User: The target is 2-oxo-4-hydroxy-4-carboxy-5-ureidoimidazoline decarboxylase from Alphaproteobacteria.

Target sequence: MRPSELSGAEFIARFGGVYEASPWVAEAIWPLAKSGVLDSPEPLGREMRTVVDGASVEMRLALIRAHPQLASRARMADASVKEQAGAGLDQCSPEQFEAFQRLNAAYDARFGFPFIIAVKGLSRAEILAAFEARLANEPEAEFEGAIVQIHRIAAFRIADIFEDRAAV

Starting minibinder: MSLEEAFEYAKRVLREMMKEPDPEVAELAREWLEKVLKLEELFKRKGPAATQPERAYARGYLQILARMFKRAARELEKARRRQ

All structures and binding outcomes here are computed predictions, not measurements.

Does G60F with R71S make the binder stick better?

Reply: No, predicted binding is far worse. In the binder's third helix, G60 grazes target M59 and R71 forms a salt bridge with target E47. The variant has no reliable pose. A bulky ring may crowd the interface, and serine cannot keep the bridge, but the two effects are not separated.

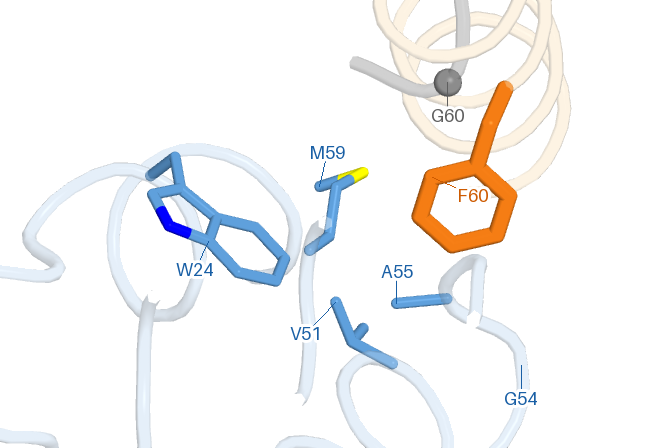
G60F is shown near target W24, A55 and M59, with the old side chain gray, the new one orange and target residues blue. In every panel, a dashed line is a polar contact in that particular model; only those that persist from model to model count as bonds in the text.

User: Would R71K hurt binding?

Reply: No, it likely has no real effect. Lysine, also long and positive, keeps the salt bridge to target E47 and rests against target L32. The start remains the best design so far.

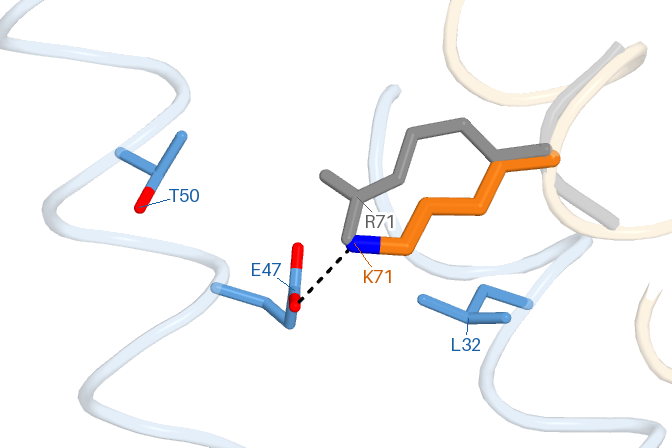
R71K is shown with target L32, E47 and T50.

User: Does the variant with E24Y and M68D hold on as well as the start?

Reply: No, it is predicted to hold far less well. Binder E24 originally pairs with target K34, while binder M68 sits against the target's hydrophobic A28, I29, L32 and V51. The variant cannot be placed with confidence. Putting a charge on that greasy patch is probably costly, though losing the salt bridge may contribute.

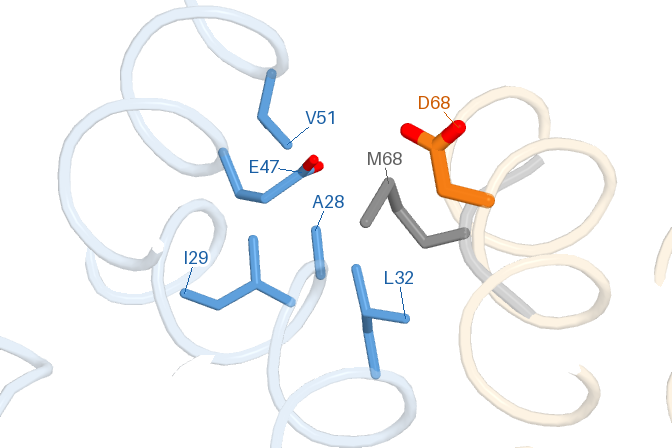
M68D, laid onto the earlier design's pose, is shown with target A28, I29, L32 and V51.

User: Do Y9D and V25L improve binding?

Reply: No, they make predicted binding worse. Neither Y9 in the binder's first helix nor V25 in its second touches the target consistently, and the variant's pose is uncertain, so contacts do not explain the loss.

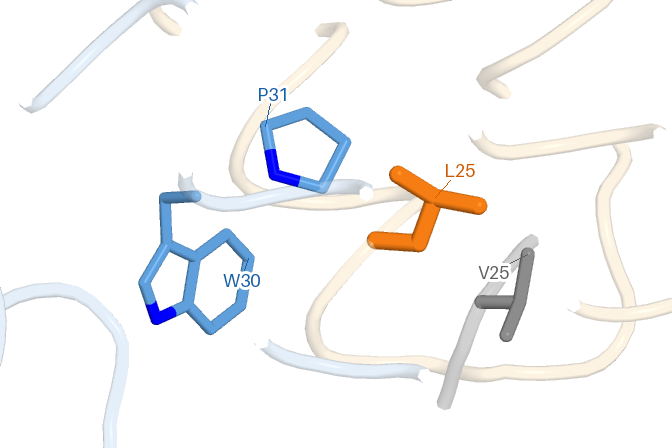
V25L is shown beside target W30 and P31.

User: Would R71H with E75L hurt?

Reply: Yes, the pair is predicted to hurt. In the start, binder R71 pairs with target E47 and binder E75 leans on target L32; the variant has no dependable pose. Histidine, shorter and mostly neutral, may replace arginine poorly, but either mutation could be responsible.

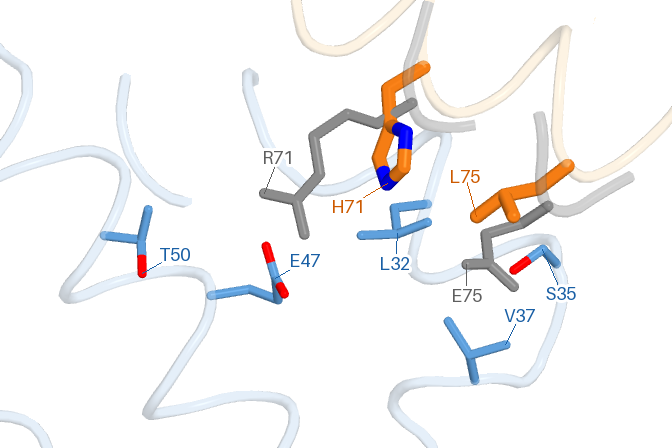
E75L and R71H are shown with target L32, V37 and E47.

User: Does G60S make the binder stick better?

Reply: Yes, it improves predicted binding. Where glycine only brushes target M59, serine nestles against target S56 and hydrogen bonds to its backbone. Binder Y61 also gains contact with target M59. A small hydroxyl seems well suited to the backbone of this target loop. G60S is carried forward in the best design so far.

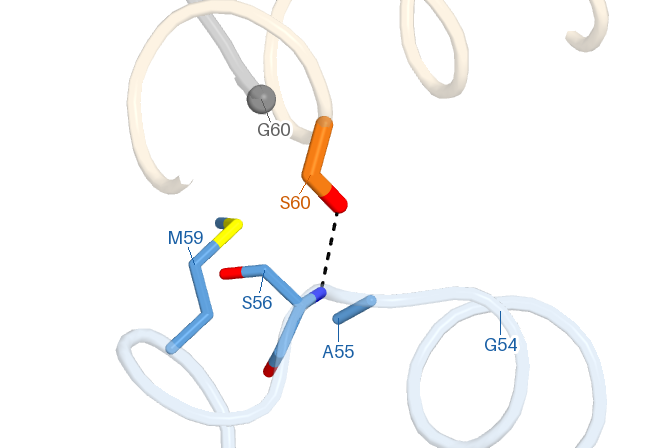
G60S is shown with target G54, A55, S56 and M59.

User: With R71G added, does it still hold on as well?

Reply: No, its predicted hold is far weaker. Glycine removes the side chain that reaches target E47, and no clear pose emerges. It also tends to destabilize helices, so the damage may go beyond the missing salt bridge.

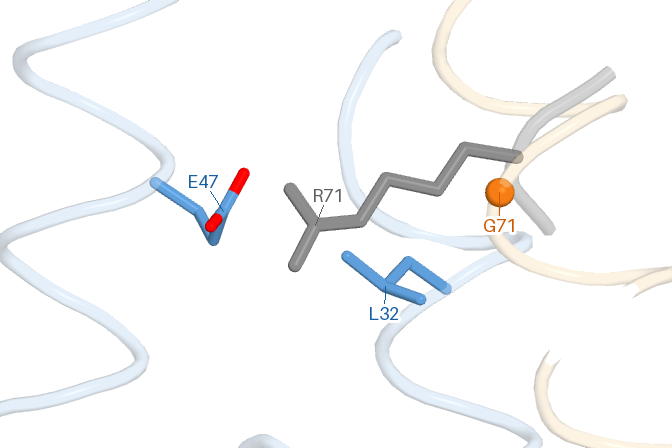
R71G is shown with target L32 and E47.

User: Do Y61F and E75R strengthen binding?

Reply: No, the modelled binding is worse. Beforehand, binder Y61 lies against target M59 and binder E75 against target L32. One mutation removes a hydroxyl and the other reverses a charge, but without a trustworthy pose the cause stays open.

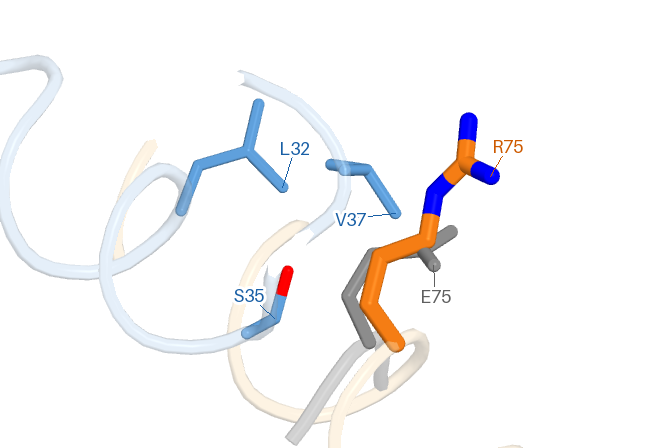
E75R is shown near target L32, S35 and V37.

User: Would W32M with A56N hurt?

Reply: No, they are actually predicted to help a great deal. Binder A56 only skims target S56 and E58, whereas asparagine presses against that glutamate and hydrogen bonds to it. In the binder's second helix, W32 rests on target E27, which methionine hardly reaches. An amide donating to an acidic side chain is a plausible source of the gain, but neither mutation appears alone. Both join G60S in the best design so far.

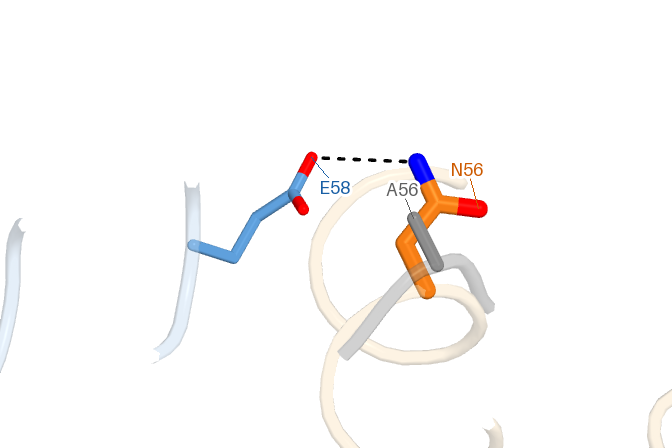
A56N is shown with target E58.

User: Does the L28Y variant hold on as well as that design?

Reply: Yes, and it is predicted to hold even better. Leucine, in the binder's second helix, contacts target W30 and P31. Tyrosine keeps both, extends to target G8 and I12, and hydrogen bonds to the backbone of target E27. The ring probably helps by covering more nonpolar surface while its hydroxyl finds a partner.

Elsewhere, binder L65 and M68 gain contact with target A28 and E47 respectively, while binder D22 loses a salt bridge to target K34. L28Y is carried forward.

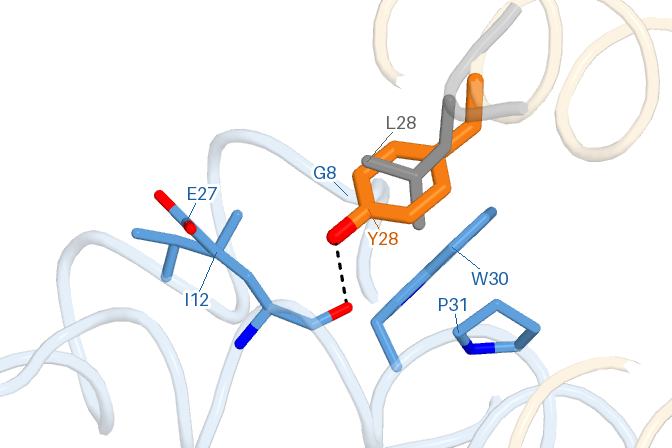
L28Y is shown with target G8, I12, E27, W30 and P31.

User: Do Y61L and A79S make it stick better?

Reply: No, predicted binding stays roughly where it is. Leucine at binder position 61 meets target W24 and M59 just as tyrosine does, suggesting that the ring is dispensable. Binder position 79 only grazes target S35 with either side chain. Neither mutation is kept.

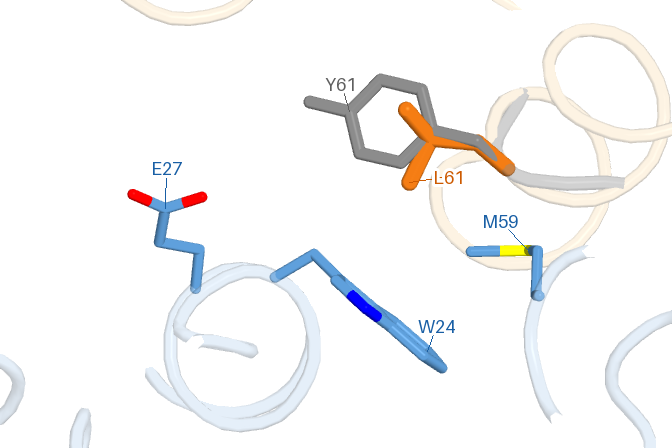
Y61L is shown with target W24, E27 and M59.

User: Would Y28L with S60N hurt?

Reply: Yes, they are predicted to hurt badly. Returning to leucine gives up target G8 and I12 and the hydrogen bond to target E27. Asparagine keeps the backbone bond to target S56 and adds contact with target A55. Among other shifts, binder I64 loses target W24 and binder L65 loses target A28, while binder D22 regains its salt bridge. The earlier comparison at binder position 28 suggests that leucine explains part of the drop; the larger asparagine may also fit the loop less comfortably.

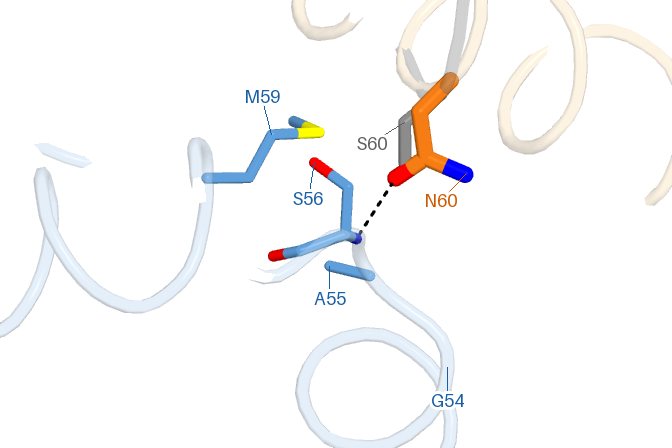
S60N is shown with target G54, A55, S56 and M59.

User: Does the Y61Q variant hold on as well as the best design so far?

Reply: Yes, about as well in the prediction. Glutamine retains target M59 but leaves target W24, and binder I64 and L65 lose target W24 and A28 respectively. Those contacts appear to be expendable here. With no gain, Y61 stays.

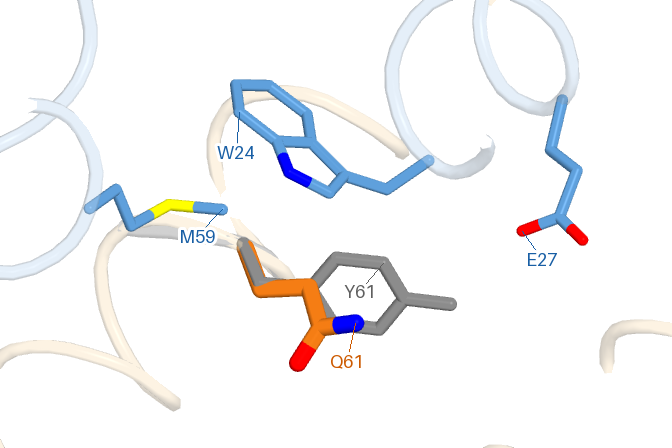
Y61Q is shown with target W24, E27 and M59.

User: Does R71I improve binding?

Reply: No, predicted binding is about the same, so R71 stays. Isoleucine loses the salt bridge to target E47 but still lies against target L32, and binder I64 slips off target W24. Since lysine and isoleucine are tolerated while glycine is not, packing and helix support may matter more than charge. The serine and histidine designs fit that reading, though each carries a second mutation on an earlier background.

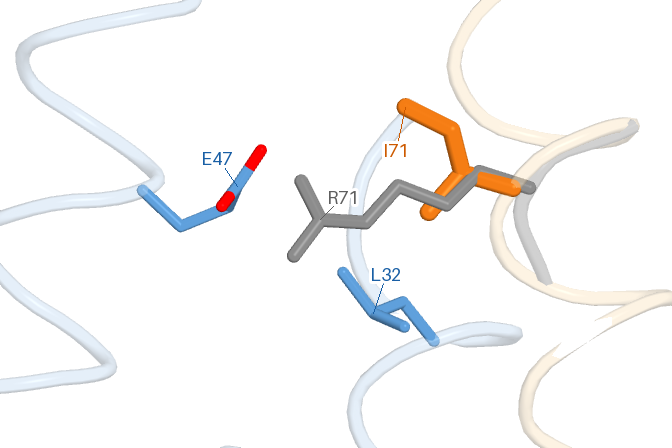
R71I is shown with target L32 and E47.

User: Would E75L with L76M hurt?

Reply: No, little change is expected. Binder L75 keeps target L32 and adds target V37, but M76 only brushes target P31 and S35, where L76 sits against target K34 and S35. Binder M17 picks up target P31 as binder I64 loses target W24. The gains and losses may cancel, and neither mutation is kept.

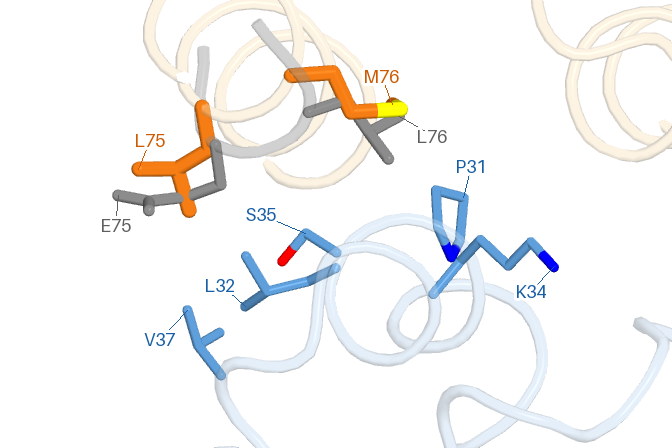
E75L and L76M are shown with target P31, L32, K34, S35 and V37.

User: Does the variant with Y57F and A72L still hold on as well?

Reply: No, it is predicted to hold far less well. Phenylalanine keeps tyrosine's contacts with target E58 and M59. Binder A72 fits against target P31 and L32, but leucine meets only the proline. Binder V25, Y28 and I64 lose target W30, I12 and W24 respectively, although binder D22 regains its salt bridge. Extra bulk at binder position 72 may lever the helices off the target, but a cost from Y57F cannot be excluded.

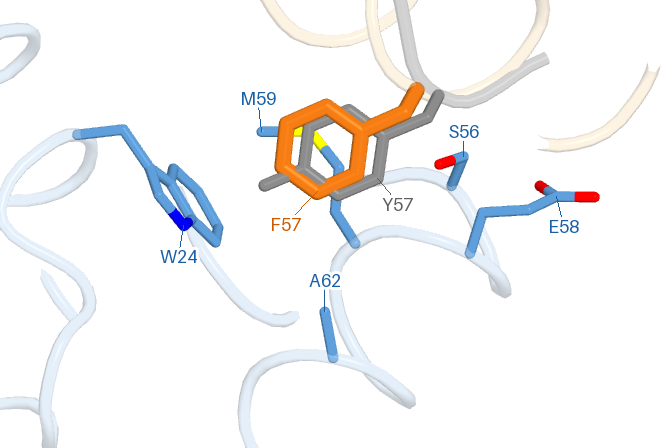
Y57F is shown with target W24, S56, E58, M59 and A62.

User: Which design is best overall, and what does this target want?

Reply: The best carries L28Y, W32M, A56N and G60S. Its interface is modelled with confidence, and its predicted binding is far better than the start's.

Final sequence: MSLEEAFEYAKRVLREMMKEPDPEVAEYAREMLEKVLKLEELFKRKGPAATQPERNYARSYLQILARMFKRAARELEKARRRQ

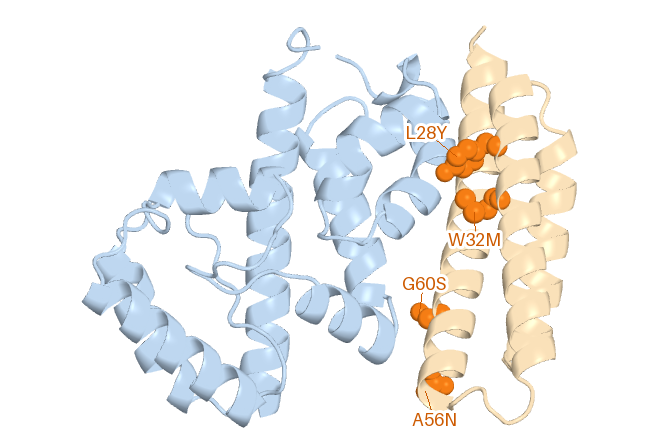
The whole final complex is shown with the target pale blue, the binder pale orange and side chains that differ from the start as orange spheres.

The predictions favor a nonpolar center with hydrogen bonds around it. On the binder's third helix, I64, L65, M68, F69 and a small A72 cover target W24, A28, P31, L32, V51 and A55. On its second helix, tyrosine at 28 spans target G8, I12, W30 and P31 and bonds to the backbone of target E27. Serine is favored at binder position 60, against the backbone of target S56. So is asparagine at binder position 56, facing target E58, at least together with methionine at 32.

Binder position 61 accepts tyrosine, leucine or glutamine, all reaching target M59, and position 71 accepts arginine, lysine or isoleucine, all reaching target L32. The predictions argue against glycine at binder position 71. Less certainly, because the evidence comes from paired mutations, they also disfavor aspartate at 68 and larger side chains at 60 or 72.